# Shaping a nanobody against guanylate kinase

The target is guanylate kinase from Eubacteriales, the enzyme that phosphorylates GMP. The sequence used may cover only one domain: MTASPNKKGTLFVLSGPSGAGKGTLIQRVFELDNSFYYSVSATTREMREGEQDGVNYFFLTREKFEELINKNELLEYTEFCGNYYGTPTRMIDEKLNNGISVILEIETDGASQIKKKRPDCKSIFILPPSYEVLAHRLKKRNTETEEKIQRRLARAKEELLEAEKYDFKVINDELETAAQELLDILKNN

The site spans a helix, several strands and loops that mix aromatic and charged side chains. The binder is a 124-residue nanobody, which starts as: EVQLVESGGGVVQPGGSLRLSCAASGFTLGGYHTYWYRQAAGIERELIAAINVNGILDYVDSVKGRFTISRDNSENTMYLQMNSLRAEDTGLYYCARQPIYQDREDDAPPPISWGQGTLVTVSS

The predicted pose of the binder on its target:
């Protein structure tokens, strides 16, 4: 138990376009300082091979997820490809009340929902060095159809326009530099 | 270069104990979801225990109460303490790591990195 004197943790909402390297950046931060809580989402999609309940996601039935909705126990939720995804409030509030800051990696729509409900959260937008670099990274991962790649690029371009709404921006060019910048934000807020 | 090296396997009688180790190099265990898997002959690997990036532990039902996963960040080593071993626990035991991920936006899960495995044989 970390004994922080009466200071609550901060909810950090971290977003950015696909291809910006959000996951790699967060991972590097945790390698440097693991005192934060990485928020585990709930989903109704089926668990994939190699996944474990409570580790990758909380895997819920649709009925159980809807129960959380009805009890107002989700900070945000959305439906994607026939499955719910959401952020349970209980664990987040438990960590915050114990002085542990929370990192919530989420898309821009979810970040907007959270900012409305928790205006005191700190939002962080991860940017690629340029749109051209982002486009190259997305095309390099060429495991998808050209049509799907172009749809992702169009969405990424729209998401980049959202960056101005966020409290902090971190350009992910050099991993170590970006990770230290992100860590400084997390520790000083 | 990323390496995961398991050790501590061996032959043990039913009811016995073993402690497996997984030494990591080229990365810091604390930044990843980390796992123990086992594989019996002719069967696909099965996940048996995990420590997520937050340090939260989880186990499949068949090993709960008998196995304990732990991690020593100062040694960059993960452990599996196996007690009350049974014949069905015989198999090749792997440690593994996986980066954190979110897949709401068409992102695929990142691949799991594996060790070479250590053999555990539970027999009379």
């Amino acid at each position: 138990m970390t004994a922080s004197p009466n200071k609550k943790g901060t909810l950090f909402v971290l977003s950015g376009p696909s291809g910006a390297g959000k996951g790699t950046l967060i991972q590097r931060v945790f390698e440097l300082d693991n005192s934060f809580y990485y928020s585990v989402s709930a989903t109704t999609r089926e668990m994939r091979e190699g996944e474990q309940d409570g580790v990758n996601y909380f895997f819920l039935t649709r009925e159980k997820f809807e129960e959380l909705i009805n009890k107002n126990e989700l900070l945000e939720y959305t439906e994607f490809c026939g499955n719910y995804y959401g952020t349970p409030t209980r664990m987040i509030d438990e960590k915050l009340n114990n002085g542990i800051s929370v990192i919530l990696e989420i898309e821009t729509d979810g970040a907007s929902q959270i900012k409305k409900k928790r205006p005191d959260c700190k939002s962080i937008f991860i940017l690629p060095p340029s749109y051209e670099v982002l486009a190259h990274r997305l095309k390099k991962r060429n495991t998808e159809t050209e049509e799907k790649i172009q749809r992702r690029l169009a969405r990424a371009k729209e998401e980049l326009l959202e960056a101005e709404k966020y409290d902090f921006k971190v350009i992910n060019d050099e991993l170590e530099t970006a990770a230290q910048e992100l860590l400084d934000i997390l520790k000083n807020n | 270069e990323v390496q995961l090296v398991e050790s501590g396997g061996g032959v043990v009688q039913p009811g016995g104990s073993l402690r497996l180790s997984c030494a990591a190099s080229g990365f810091t265990l604390g930044g990843y979801h980390t796992y123990w898997y086992r594989q019996a002959a002719g069967i696909e690997r099965e996940l048996i225990a995990a420590i997520n990036v937050n340090g939260i532990l989880d186990y499949v039902d068949s090993v709960k109460g008998r196995f304990t996963i732990s991690r020593d960040n100062s040694e960059n080593t993960m452990y599996l303490q196996m007690n009350s071993l049974r014949a069905e626990d015989t198999g090749l035991y792997y440690c593994a790591r996986q980066p954190i991920y979110q897949d709401r936006e068409d992102d695929a899960p990142p691949p799991i990195s594996w060790g070479q495995g250590t053999l555990v044989t539970v027999s009379s």

All structures and binding effects here are computed predictions, so they may be mistaken. Numbering runs sequentially along each chain and follows no antibody scheme. Edits are always in the binder, and each mutant is compared with the parent, the best design so far.

Initially, the binder's CDR1 loop meets the target helix at Gln27 and Glu31, CDR2 lies against target Tyr38 and Val55, and CDR3 reaches the charged region around target Arg45 and Glu76.

## CDR3 and the contacts along the helix

G31L+Y101F+Q102R gives a large predicted loss. In the parent, binder Gly31 sits just off the helix, Tyr101 hydrogen-bonds to target Glu51 and Asn56, and binder Gln102 bonds to target Tyr38. Phenylalanine lacks tyrosine's bonding hydroxyl, but the mutant cannot be placed reliably, so the cause stays open.

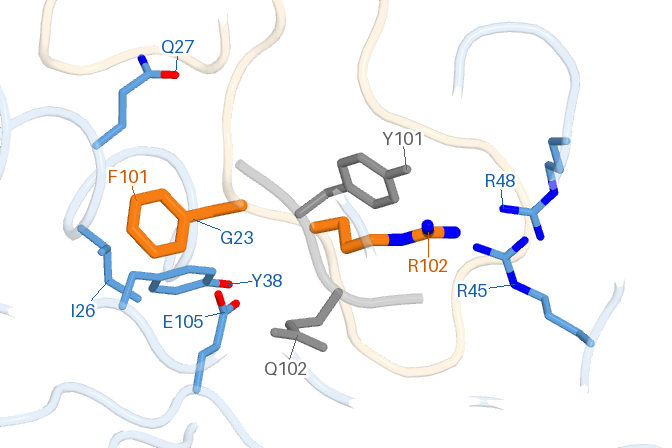
Q102R and Y101F overlaid on the parent's pose, with old side chains gray, new ones orange, and target residues including Gln27, Tyr38 and Glu105 blue. Only one of the repeated predictions is pictured each time, with dashes for its possible hydrogen bonds; the text goes by what most predictions agree on, which may be fewer bonds.

Y32M+V53T+Y101D is predicted to be harmful. Binder Met32 still rests on target Gln27 but loses the hydrogen bond, and the more polar Thr53 in CDR2 gives up target Phe30. Binder Asp101 trades tyrosine's hydrogen bonds for a place near target Glu105, where like charges probably repel.

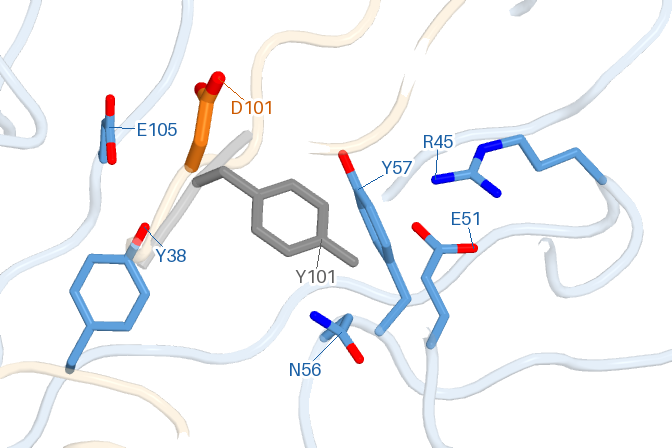
Y101D with target Glu51, Asn56 and Glu105.

Q102R+D106G+A108P brings a predicted gain and becomes the parent. Binder Arg102 hydrogen-bonds to target Ser41 and the backbone of target Glu105, and lies against target Tyr57. Its length and multiple donors plausibly reach partners that glutamine cannot. Binder Gly106 drops a contact with target Lys148, and binder Pro108 has no steady partner, though either could help by reshaping the loop.

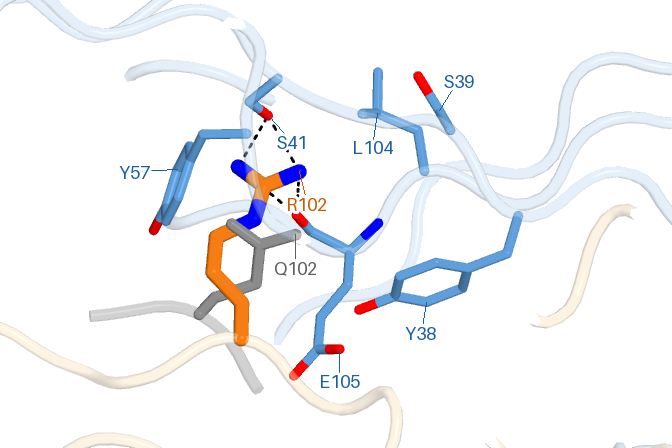
Q102R among target Tyr38, Ser41, Tyr57 and Glu105.

G31R+Y32S+D107Y is predicted to be strongly deleterious. No dependable pose emerges, so only the old contacts offer clues. The edits remove the binder ring lying on target Gln27 and Glu31 and the carboxylate paired with target Arg141 and Arg152, while adding bulk beside the helix.

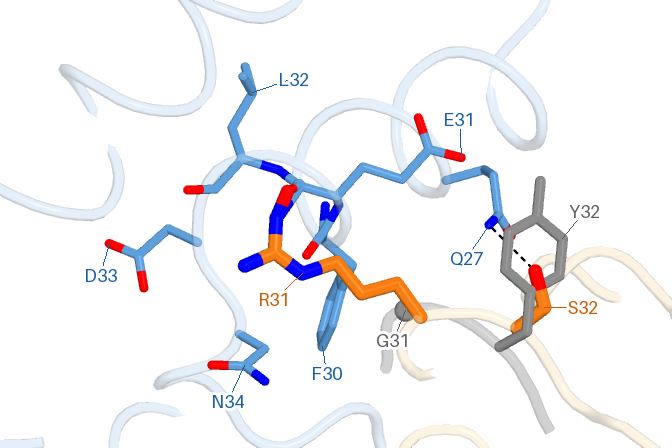
G31R and Y32S beside target Gln27, Phe30 and Glu31.

D58Q+P99Q+E105N is predicted to be neutral, so the parent stays. Binder Gln58 adds target Val55 to its contact with target Gln52, and binder Gln99 settles against target Gln27, which proline only grazes. Binder Asn105, however, loosens the contact with target Phe80. These small changes may cancel.

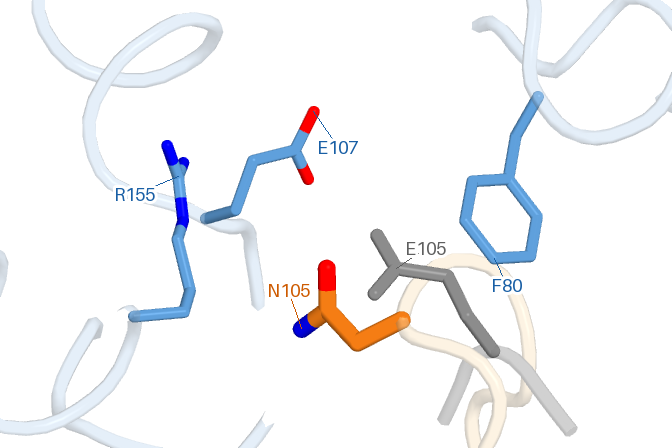
E105N near target Phe80, Glu107 and Arg155.

For Q98L+P99Y+Y101Q, the result is a large predicted loss. Binder Gln98 and Pro99 only brush the target in the parent, while binder Tyr101 rests on target Gly23. The mutant has no trustworthy pose. Lightly contacting residues may still matter for the shape of CDR3.

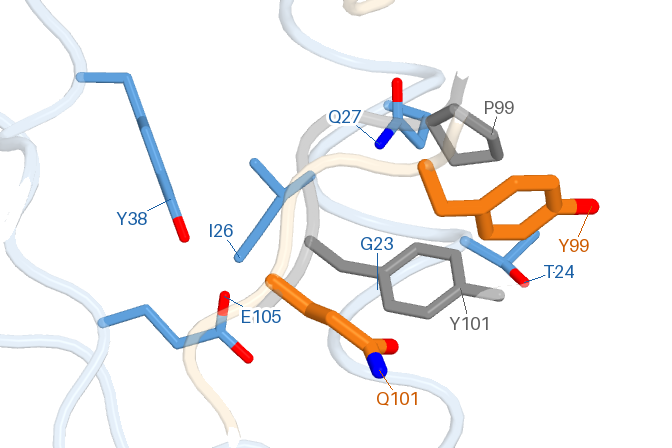
Y101Q and P99Y with target Gly23, Gln27 and Tyr38.

## CDR2 and the reach of CDR3 toward the strands

V53I+N54I+E105F is predicted to be very harmful. In the parent, binder Val53 touches target Phe30, binder Asn54 hydrogen-bonds to the backbone of target Tyr38, and binder Glu105 lies on target Phe80. Isoleucine cannot replace asparagine's side-chain bond, but with the mutant's placement uncertain, no single edit can be blamed.

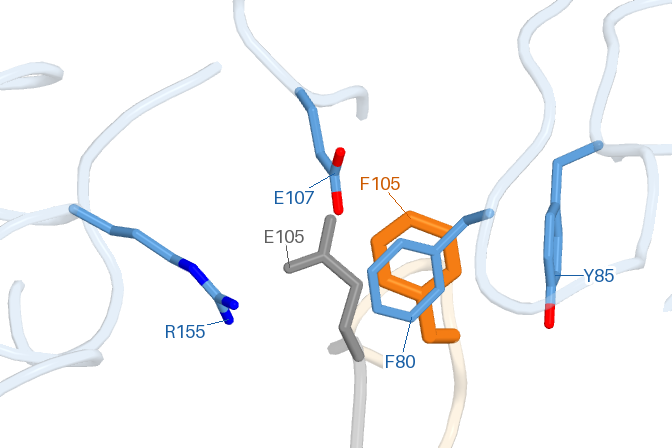
E105F overlaid on the parent's pose, near target Phe80, Tyr85 and Glu107.

A large predicted loss follows P99L+R102Y+D103R. Reversing the charge of binder Asp103 breaks its salt bridges with target Arg45 and Arg48; the arginine pairs with target Glu76 and Glu107 instead, and the pose shifts. Binder Tyr102 bonds to target Glu107 but loses target Ser41, while binder Leu99 meets target Gln27. New salt bridges need not compensate for a disturbed arrangement.

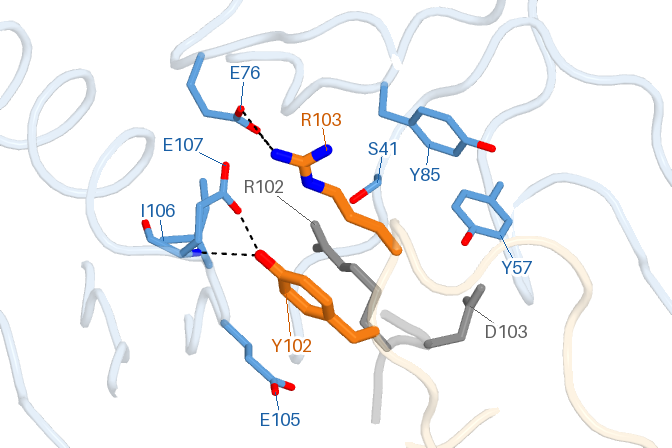
R102Y and D103R among target Ser41, Tyr57, Glu76 and Glu107.

H33Q+P99Y+E105K is predicted to be highly deleterious. Binder Gln33 largely withdraws from target Val55, although binder Tyr99 meets target Gln27 and binder Lys105 touches target Phe80 and Glu107. The backbones of binder Ile100 and Arg102 lose their hydrogen bonds to target Tyr38, suggesting that CDR3 sits less well.

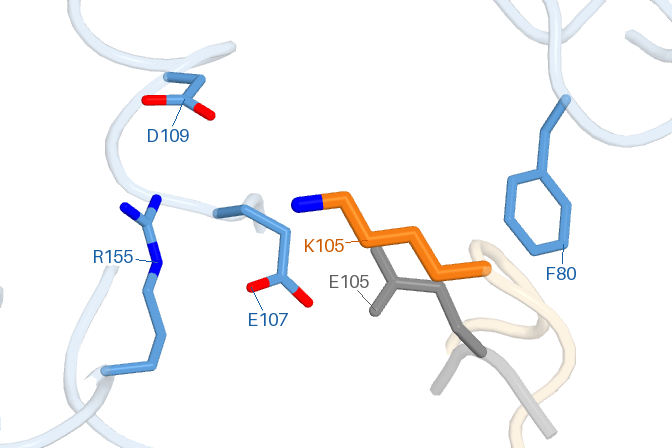
E105K with target Phe80, Glu107 and Asp109.

G31A+N52S+E105Y is predicted to be beneficial and is carried forward. Where glutamate touches only target Phe80, binder Tyr105 also covers target Thr78 and Tyr85 and hydrogen-bonds to target Glu107. A ring with a hydroxyl seems well suited to this aromatic patch with an acidic edge. Credit may be shared, since binder Ala31 adds packing against target Phe30 and Glu31. Binder Ser52 keeps target Val55 but loses a bond to the target's Gly54 backbone.

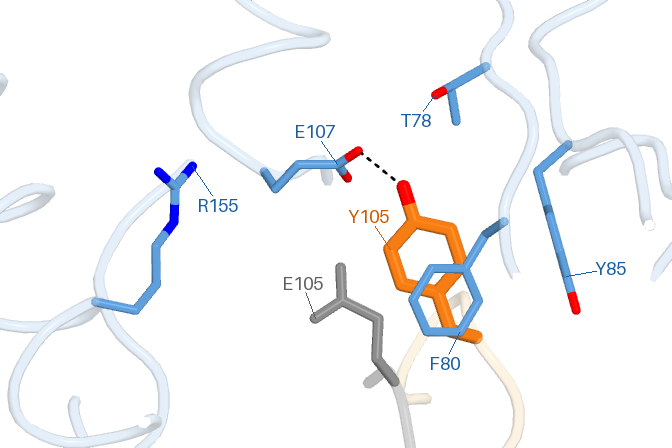
E105Y with target Thr78, Phe80, Tyr85 and Glu107.

## CDR1 and CDR2 on the helix and loops

H33N+I56V+D58K is predicted to be harmless, but offers no gain and is not kept. Binder Asn33 preserves histidine's contact with target Val55, and the shorter binder Val56 eases away from target Gly54. Binder Lys58 exchanges a hydrogen bond to target Gln52 for one to the target's Asp53 backbone.

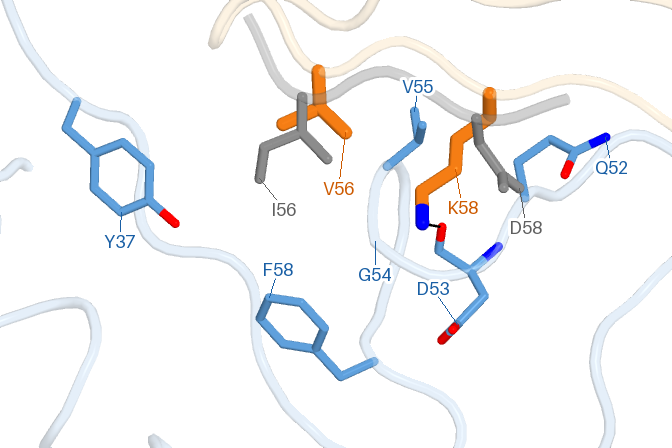
D58K and I56V beside target Gln52, Asp53, Gly54 and Val55.

F27Y+A31E+I56L produces a large predicted loss. Binder Glu31 loses alanine's packing on target Phe30 and brings a negative charge next to the target's own Glu31. Repulsion may explain why binder Thr28 and Gly30 lose their hydrogen bonds nearby. Binder Tyr27 finds no lasting contact, while binder Leu56 adds one with target Phe58.

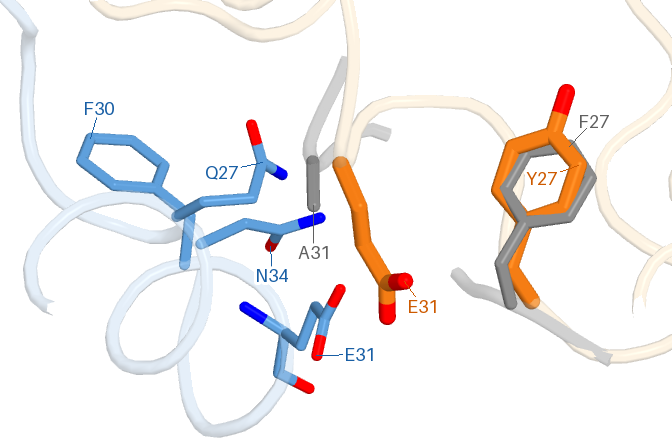
A31E and F27Y near target Phe30, Glu31 and Asn34.

Y32N+H33F+D103E is predicted to be severely harmful. Binder Glu103 forms salt bridges with target Arg45 and Arg48, and binder Phe33 adds contact with target Asn56. Yet binder Asn32, though bonded to target Gln27, lacks tyrosine's packing on the helix. The pose shifts and binder Thr28 and Gly30 lose their hydrogen bonds, which may outweigh the additions.

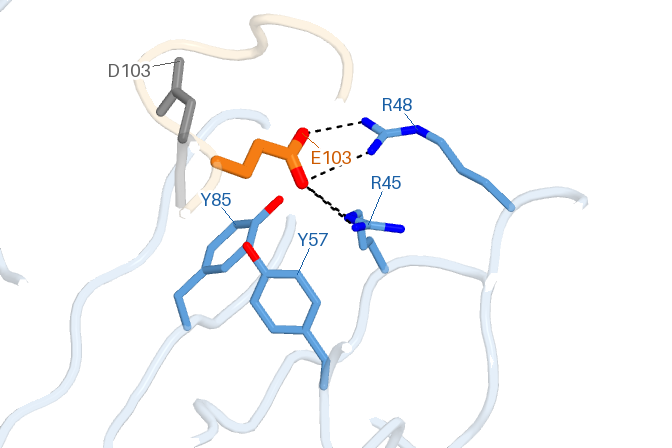
D103E with target Arg45, Arg48, Tyr57 and Tyr85.

## Around target Val55 and Tyr57

With G30T+H33Y+R102L comes a large predicted loss. Binder Thr30 still bonds to target Asn34, and binder Tyr33 still touches target Val55. Binder Leu102 lies against target Glu105 but cannot make arginine's hydrogen bonds to target Ser39 and Ser41. That is a likely cost, as is the release of binder Thr28 from target Glu31.

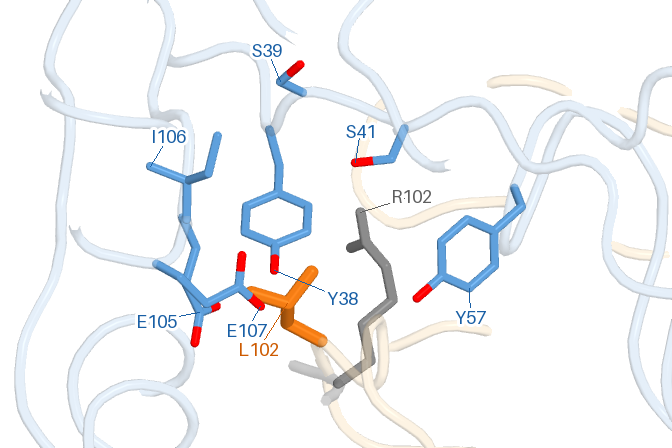
R102L among target Ser39, Ser41, Tyr57 and Glu105.

H33N+I56V+I112D is predicted to be helpful and becomes the parent. Binder Asn33 and Val56 retain the contacts with target Val55 and Gly54, and binder Tyr35 gains a hydrogen bond to target Asn56. Position 112 in CDR3 has no stable target contact before or after. Since H33N+I56V is neutral alongside D58K, either adding Asp112 or keeping Asp58 may matter; the contacts do not settle which.

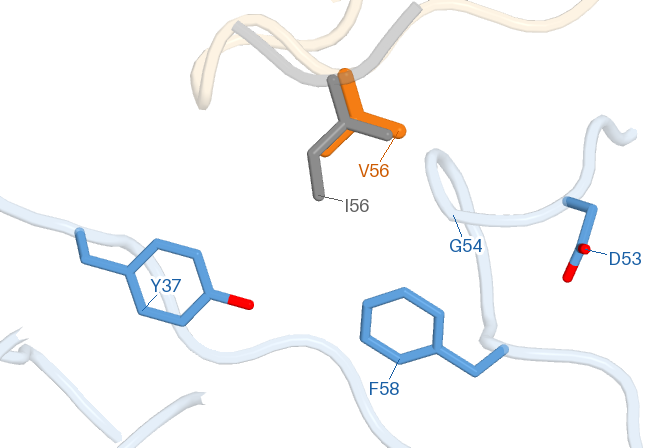
I56V beside target Tyr37, Asp53, Gly54 and Phe58.

Y32N+D58Y+R102I is predicted to be deleterious. In this parent, binder Arg102 forms a salt bridge with target Glu51 and a hydrogen bond to target Tyr57; isoleucine offers only packing, against target Lys22, Gly23 and Glu105. Binder Asn32 nearly leaves the helix, and binder Tyr58 loses the bond to the target's Asp53 backbone.

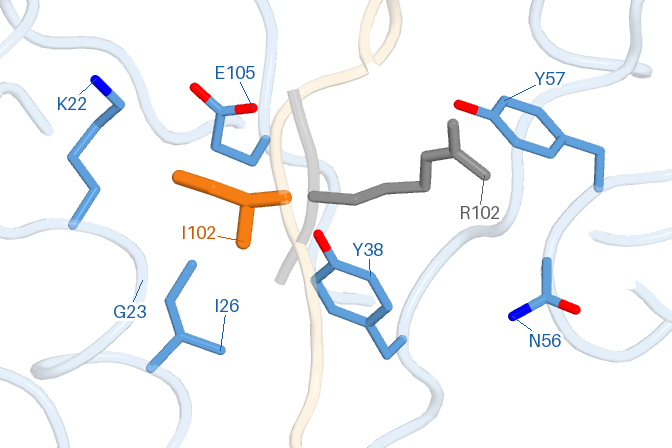
R102I with target Lys22, Gly23, Tyr57 and Glu105.

## The interface as a whole

The best design carries G31A+H33N+N52S+I56V+Q102R+E105Y+D106G+A108P+I112D, a large predicted gain over the start. Its sequence is: EVQLVESGGGVVQPGGSLRLSCAASGFTLGAYNTYWYRQAAGIERELIAAISVNGVLDYVDSVKGRFTISRDNSENTMYLQMNSLRAEDTGLYYCARQPIYRDRYGDPPPPDSWGQGTLVTVSS

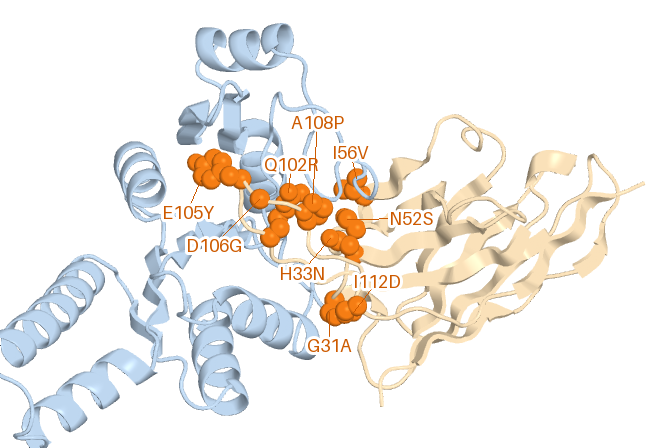
The final complex, with the target pale blue, the binder pale orange and side chains that differ from the start as orange spheres.

Because the edits come in groups, preferences at single positions are inferences. At the helix, the predictions favor a small binder residue at 31, such as alanine, with Tyr32 lying across target Gln27 and Glu31. In CDR2, they favor keeping hydrophobic Val53 on target Phe30 and polar Asn54 bonded to the target's Tyr38 backbone. Binder positions 56 and 58 appear more tolerant.

In CDR3, the predictions favor a long hydrogen-bond donor, arginine, at 102 near target Tyr57, and tyrosine at 105 against target Phe80, Tyr85 and Glu107. The best design also retains binder Ile100 on target Phe30 and Tyr38, binder Arg104 paired with target Glu76, and binder Asp107 paired with target Arg48. The changes to avoid are those seen only in predicted losses: bulky or charged residues at binder position 31, removal of Tyr32 or Tyr101, hydrophobic or aromatic replacements for Arg102, and substitution of Asp103 or Asp107.